User: An exposed tyrosine sits on one strand of the chaperone NapD from Motilimonas, and an antibody Fv is modelled against that face. How should I read these sequences?

Target, possibly a single domain of NapD: MSEVKEVHISSLVVYTSVEHVAAVAQAIEAMPEAEIYARDDQGKLVVVIENEGKKHILNTVETINQLDHVLNTSLVYHQVEELVSQCEEAQ

Starting Fv: VH: QVQLVQSGAEVKKPGSSVKVSCKASGGTFSNNAISWVRQAPGQGLEWMGGIIRFVDMINYAQKFQGRVTITADESSAYMELSSLRSEDTAVYYCATNDGRVKTPALFYWGQGTLVTVSS VL: DIQMTQSPSTLSASVGDRVTITCRASQNIETKVAWYQQKPGKAPNLLIYKASNLHTGVPSRFSGSGSGTEFTLTISSLQPDDLATYYCQQDYYGSTFGQGTKVEVK

Modelled complex:
Amino acid sequence: MSEVKEVHISSLVVYTSVEHVAAVAQAIEAMPEAEIYARDDQGKLVVVIENEGKKHILNTVETINQLDHVLNTSLVYHQVEELVSQCEEAQ
Amino acid sequence: QVQLVQSGAEVKKPGSSVKVSCKASGGTFSNNAISWVRQAPGQGLEWMGGIIRFVDMINYAQKFQGRVTITADESSAYMELSSLRSEDTAVYYCATNDGRVKTPALFYWGQGTLVTVSS
Amino acid sequence: DIQMTQSPSTLSASVGDRVTITCRASQNIETKVAWYQQKPGKAPNLLIYKASNLHTGVPSRFSGSGSGTEFTLTISSLQPDDLATYYCQQDYYGSTFGQGTKVEVK
């Protein structure tokens, strides 16, 4: 469980209303794997998710999609980075 | 190791426009938040606006709304400021985050472009 | 636009002193604050992001703290190399810089 070799980084757009965007943002910020990366004044949030695997990312996306007042979510970027245990230089 | 290389200094007349470019050097530059920040002589930093191209989000500081246009492609960003006046004389910086870090903070800065507006 | 009010505007201190620079936001911005150092004639350099995360390569005498509306940058033991102007920046909604704090070393 703690021996992760990959980190999955995904960016998604969360659409909500101007009225509810603050509450939606607060709910997302409570999730340790997610961060609000940017927001505008039209109810659009850019969320960056970092997790151990693609299935975990998709679960997080679905959890966000189910939040009160979320109109939809759109996954717009996915990157896999290998957790480098530092490929040590032999010298 | 991303280096941002900006276009050269410009001298402009009042009422004209200027377009400053910023290019990523030393590798692929993409999927980042890109900001334009200016600094008038002897003054502080002033954020003008920013673009997150991969989500089609552009924000402008209220002061520049209507005069500034920010665009970007995969390797370059552009800032155009119209209706120039003498107080627009400044060094204009492009700056970007590190896409591997969950923050839009400005990790990488270009060398700056001096724009002088004088009659 | 969210205002960032930075204090003091100018600060003079001796080598070894603890230096604190404060930035106040006009609204709750959570921890969406970055701090920058700018030396004369140079582009700014990132010091701190997300209020308290030290950027790689920044000396450990620099630290940041705060959340909500009040934020501080601390230099635990001022060095001659720290002669610079320091800026806070919110990145909660759009972005705004504080007006800057010029640090002079006595």

Advisor: Antibody residues carry H: or L: for the heavy or light chain, and target residues, such as that tyrosine, Tyr37, have no prefix. Numbering runs sequentially along each chain, not by an antibody scheme. Every structure and binding outcome here is computed, with nothing measured. Each step is compared with the parent sequence, the best design so far.

User: H:K102R replaces a lysine lying against Glu35, Val48 and Glu50. Does it improve binding, or is it a liability?

Advisor: Neither; it's predicted to be neutral. Arginine keeps those neighbours, adding a salt bridge to Glu50 and a hydrogen bond to the Glu33 backbone. Such polar bonds may only repay the cost of displacing water.

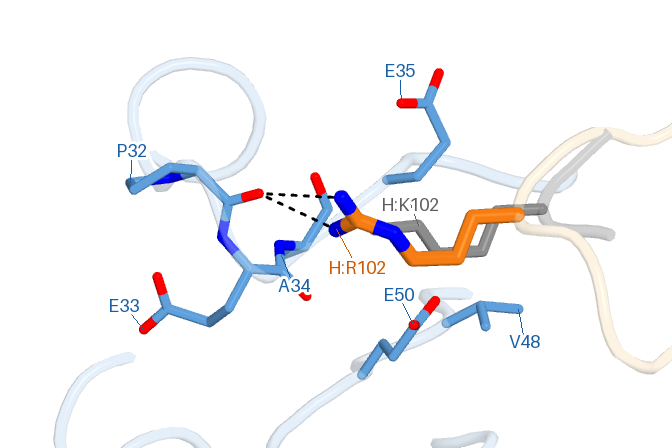
H:K102R beside Glu33, Glu35, Val48 and Glu50, with the old side chain gray, the new one orange and target residues blue. Dashes in these pictures mark polar contacts in a single prediction; some don't hold up in repeat predictions, and the text doesn't count them.

User: H:Arg100 rests on Glu81, and H:Pro104 on Tyr37. Would you expect H:R100Y with H:P104Y to help engagement?

Advisor: No, the pair is predicted to hinder it. H:Tyr100 only grazes Gln79 and Glu81, while H:Tyr104 stays against Tyr37. Either the lost charge or the added bulk could be responsible.

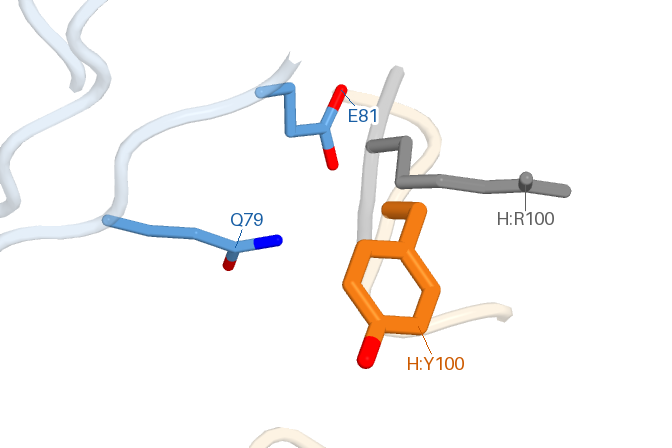
H:R100Y near Gln79 and Glu81.

User: H:Ala33 also touches Tyr37. Is H:A33L likely to gain or lose affinity?

Advisor: Likely neither; predicted affinity holds. Leucine makes no lasting target contact, which suggests the alanine's contact is dispensable.

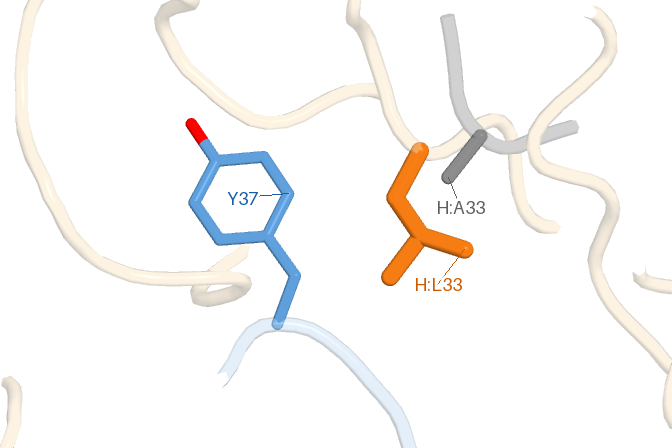
H:A33L shown with Tyr37.

User: H:Phe54 lies on Ser11, Val76 and Tyr77. H:Val55 meets Val13, Val46 and Val76, with a backbone hydrogen bond to Lys44. Does H:F54V with H:V55W cost us anything?

Advisor: Yes, predicted binding weakens. H:Val54 loses steady contact, and H:Trp55 covers Ser11 and the three valines without the Lys44 bond. Tryptophan may be too large for the loop to settle, though this pair cannot separate the two mutations.

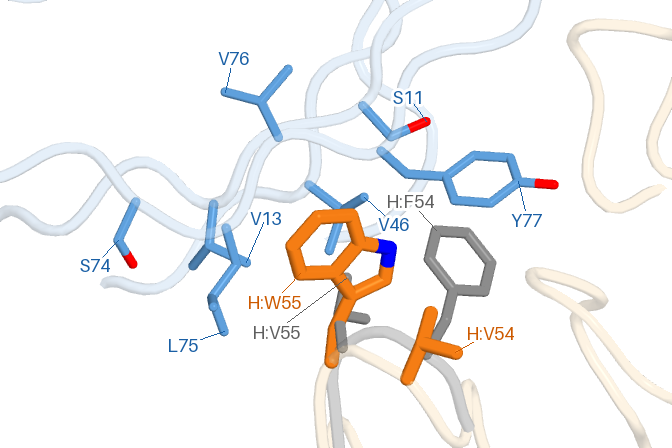
H:F54V and H:V55W among Ser11, Val13, Val46, Val76 and Tyr77.

User: H:Asn32 brushes Tyr37, while L:Tyr92 leans on Arg39 and hydrogen-bonds to it. True or false: with H:N32D and L:Y92W, the Fv binds less well than the parent sequence.

Advisor: False; it's predicted to bind about as well. H:Asp32 remains peripheral, and L:Trp92 leaves Arg39 for Ala25, Gln26 and Ile36. The new packing may offset the lost bonds.

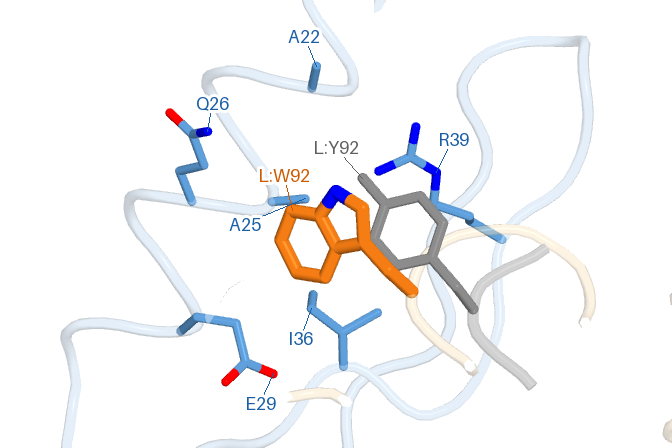
L:Y92W with Ala25, Gln26, Ile36 and Arg39.

User: H:Ile52 contacts Tyr37, and H:Phe54 still has Ser11, Val76 and Tyr77. Is H:I52T with H:F54V an improvement or a liability?

Advisor: Neither, by prediction. H:Thr52 moves to Ala38, and H:Val54 keeps the phenylalanine's partners, although the bond from H:Val55 to Lys44 disappears. A ring at H:54 seems unnecessary here, which casts suspicion on the earlier H:V55W.

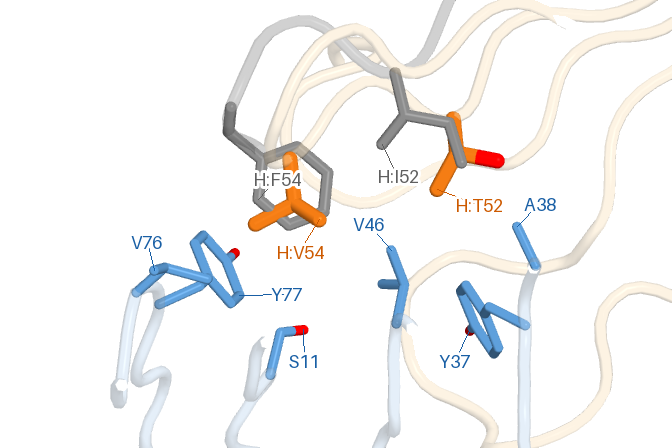
H:I52T and H:F54V with Ser11, Tyr37, Ala38, Val76 and Tyr77.

User: Would you expect help from H:A33G with H:K102R, changing the alanine on Tyr37 and the lysine on Glu35, Val48 and Glu50?

Advisor: No, modelled engagement seems unaffected. Glycine scarcely reaches Tyr37, and arginine adds hydrogen bonds to the backbone of Pro32 and Glu33. This fits the tolerance both positions show when mutated alone.

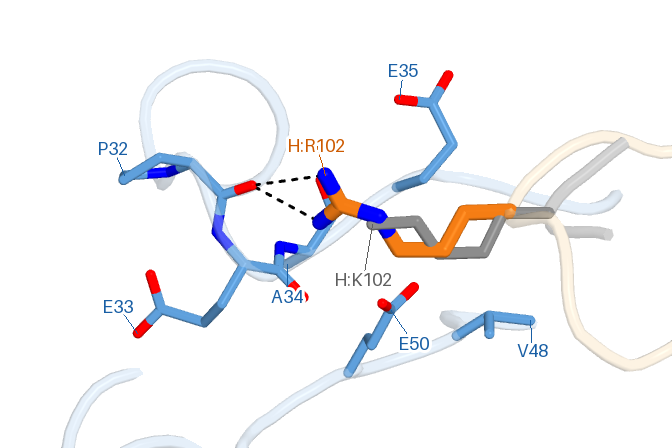
H:K102R beside Pro32, Glu33, Glu35, Val48 and Glu50.

User: H:V55M changes only the valine that meets Val13, Val46, Val76 and Lys44. Is affinity likely to rise or fall?

Advisor: It's predicted to fall. Methionine reaches Ser11 and the same valines, while the Lys44 backbone bond passes to H:Asp56. Since H:Val55 loses that bond harmlessly in the step with H:I52T, size is the likelier problem: this hydrophobic patch seems to suit compact valine better than methionine or tryptophan.

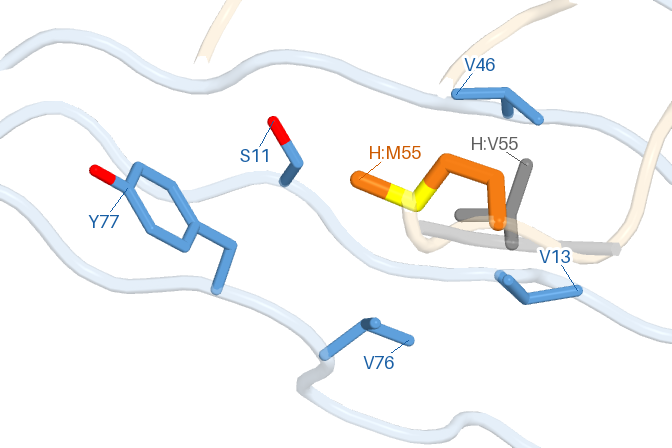
H:V55M against Ser11, Val13, Val46 and Val76.

User: H:Asn97 touches Tyr37 and hydrogen-bonds to it. Does H:N97W cost us anything?

Advisor: Yes, binding is computed to drop. Tryptophan touches Tyr37 without that bond, and H:Ala33 and H:Ile52 lose contact with the tyrosine. A large ring probably disrupts a spot suited to a small polar partner.

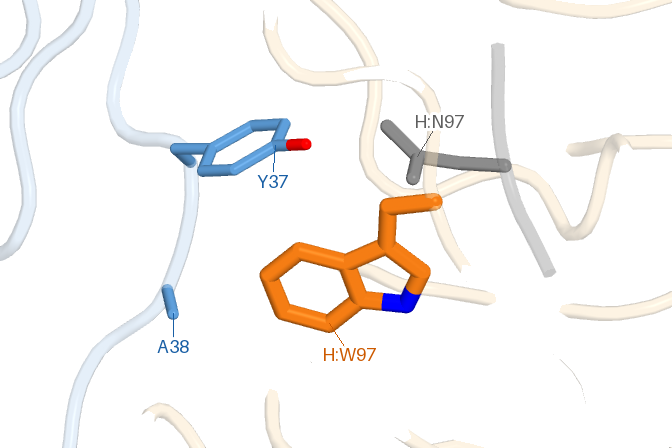
H:N97W next to Tyr37 and Ala38.

User: H:N97D changes the same partner of Tyr37, and H:K102H the lysine on Glu35, Val48 and Glu50. True or false: together they weaken binding.

Advisor: False; predicted binding improves, and both enter the parent sequence. H:Asp97 keeps the hydrogen bond to Tyr37, while H:His102 settles against Ile9 and Val48. A carboxylate is a good acceptor for a tyrosine hydroxyl, and histidine may suit those nonpolar neighbours, but neither mutation can be credited alone.

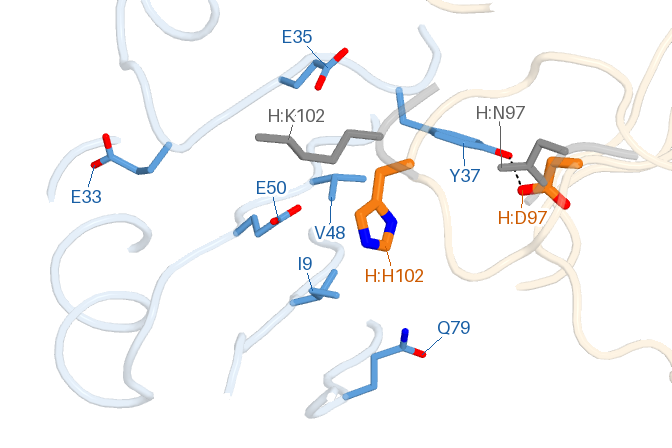
H:N97D and H:K102H with Ile9, Glu35, Tyr37, Val48 and Glu50.

User: L:Tyr93 lies along Arg39, Asp40 and Asp41. Does L:Y93L improve binding, or is it a liability?

Advisor: It improves predicted binding and is carried forward. Leucine retains Arg39 and Asp40 and gains no partner, so the contacts don't explain the benefit.

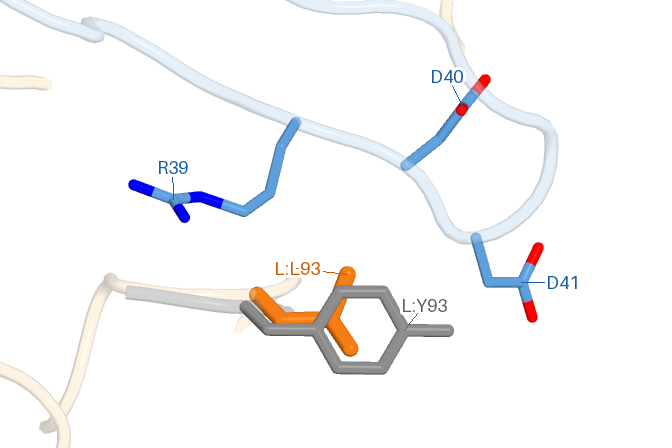
L:Y93L along Arg39, Asp40 and Asp41.

User: Would you expect H:P104Y alone, replacing the proline on Tyr37, to help this parent sequence?

Advisor: No, it's expected to hinder engagement. The new tyrosine touches Tyr37 and hydrogen-bonds to Glu35, but H:His102 leaves Ile9 and Val48, and L:Lys32 loses its salt bridge to Glu29. Both variants with tyrosine here fare worse, so its rigid ring may fit poorly.

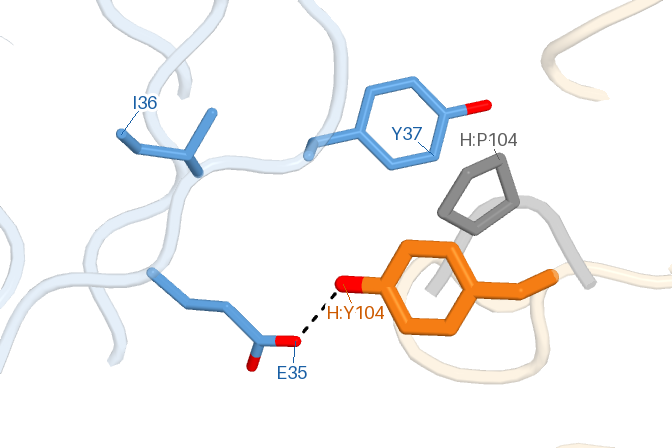
H:P104Y beside Glu35, Ile36 and Tyr37.

User: Assess H:P104L, at that same proline on Tyr37. Is it likely to gain or lose affinity?

Advisor: It's predicted to gain, and it joins the parent sequence. Leucine contacts Tyr37 and Ala38. Elsewhere, H:Asn31 hydrogen-bonds to His78, H:Arg100 forms a salt bridge with Glu82, and H:Val101 meets Tyr37. H:His102 and L:Lys32 lose the same contacts as with H:P104Y, so those losses alone cannot explain that result. Leucine's shape probably lets the loop seat better.

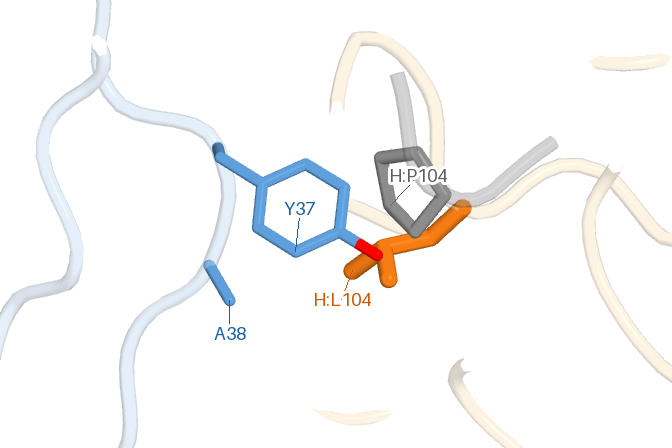
H:P104L against Tyr37 and Ala38.

User: H:Asn31 now rests on His78 and hydrogen-bonds to it. Does H:N31S cost us anything?

Advisor: Yes, modelled binding weakens. Serine has no stable target contact, and the links from H:Phe54 to His78, H:Val55 to Lys44 and H:Arg100 to Glu82 also go. It may be too short to reach His78 and support that arrangement.

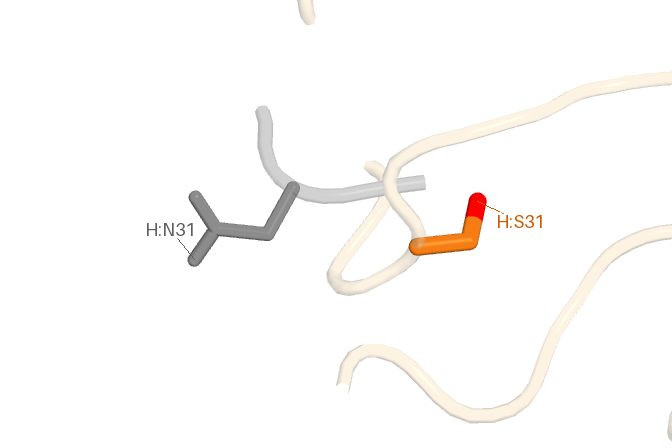
H:N31S, with the old binder laid onto the new pose and no target residue close enough to draw.

User: H:Val101 sits among Ile9, Tyr37 and His78. True or false: with H:V101L, the Fv no longer binds as well.

Advisor: False; predicted binding is about the same, so the parent sequence keeps valine. Leucine touches the same residues, suggesting room for either aliphatic side chain.

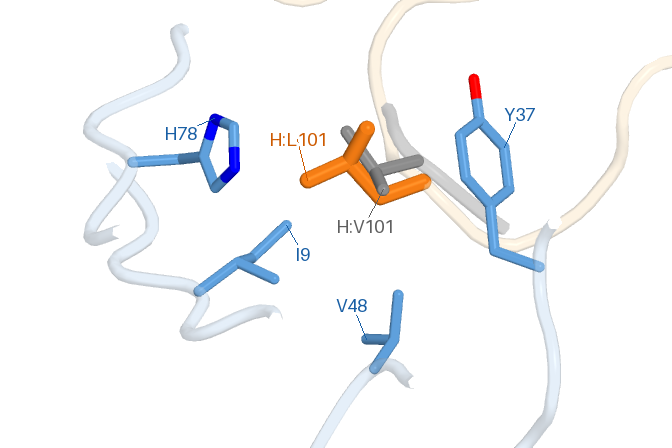
H:V101L among Ile9, Tyr37, Val48 and His78.

User: Which design is best overall?

Advisor: The one carrying H:N97D, H:K102H, H:P104L and L:Y93L. It is predicted to bind far better than the starting Fv, and its interface is modelled with confidence.

Final Fv: VH: QVQLVQSGAEVKKPGSSVKVSCKASGGTFSNNAISWVRQAPGQGLEWMGGIIRFVDMINYAQKFQGRVTITADESSAYMELSSLRSEDTAVYYCATDDGRVHTLALFYWGQGTLVTVSS VL: DIQMTQSPSTLSASVGDRVTITCRASQNIETKVAWYQQKPGKAPNLLIYKASNLHTGVPSRFSGSGSGTEFTLTISSLQPDDLATYYCQQDYLGSTFGQGTKVEVK

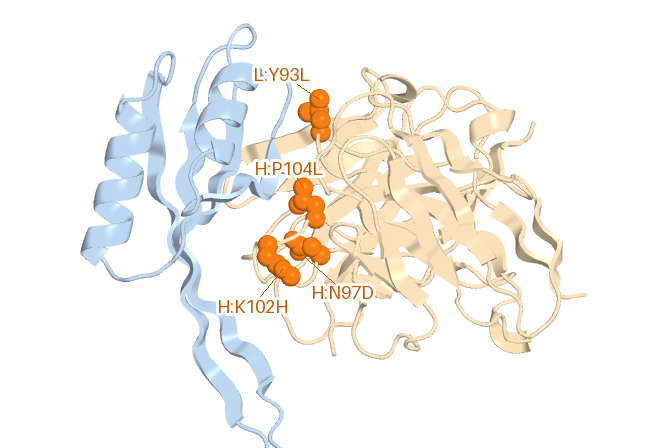
The whole final complex, with the target pale blue, the binder pale orange and side chains that differ from the start as orange spheres.

User: What does this target want from a binder?

Advisor: The predictions favor surrounding Tyr37 with a small hydrogen-bonding partner and medium aliphatic side chains: aspartate at H:97, adopted together with histidine at H:102, leucine at H:104, and valine or leucine at H:101. They also favor compact valine at H:55 against Val13 and Val46, asparagine at H:31 to reach His78, and leucine at L:93 beside Arg39 and Asp40.

In the final model, H:Met57 and L:Tyr92 also hold the Arg39 region, while H:Arg100 and L:Lys50 pair with Glu82 and Glu35, though no step isolates their contributions.

The predictions argue against tryptophan at H:97, tyrosine at H:104, larger side chains at H:55 and serine at H:31. Extra polar bonds, like those from arginine at H:102, bring no predicted gain by themselves.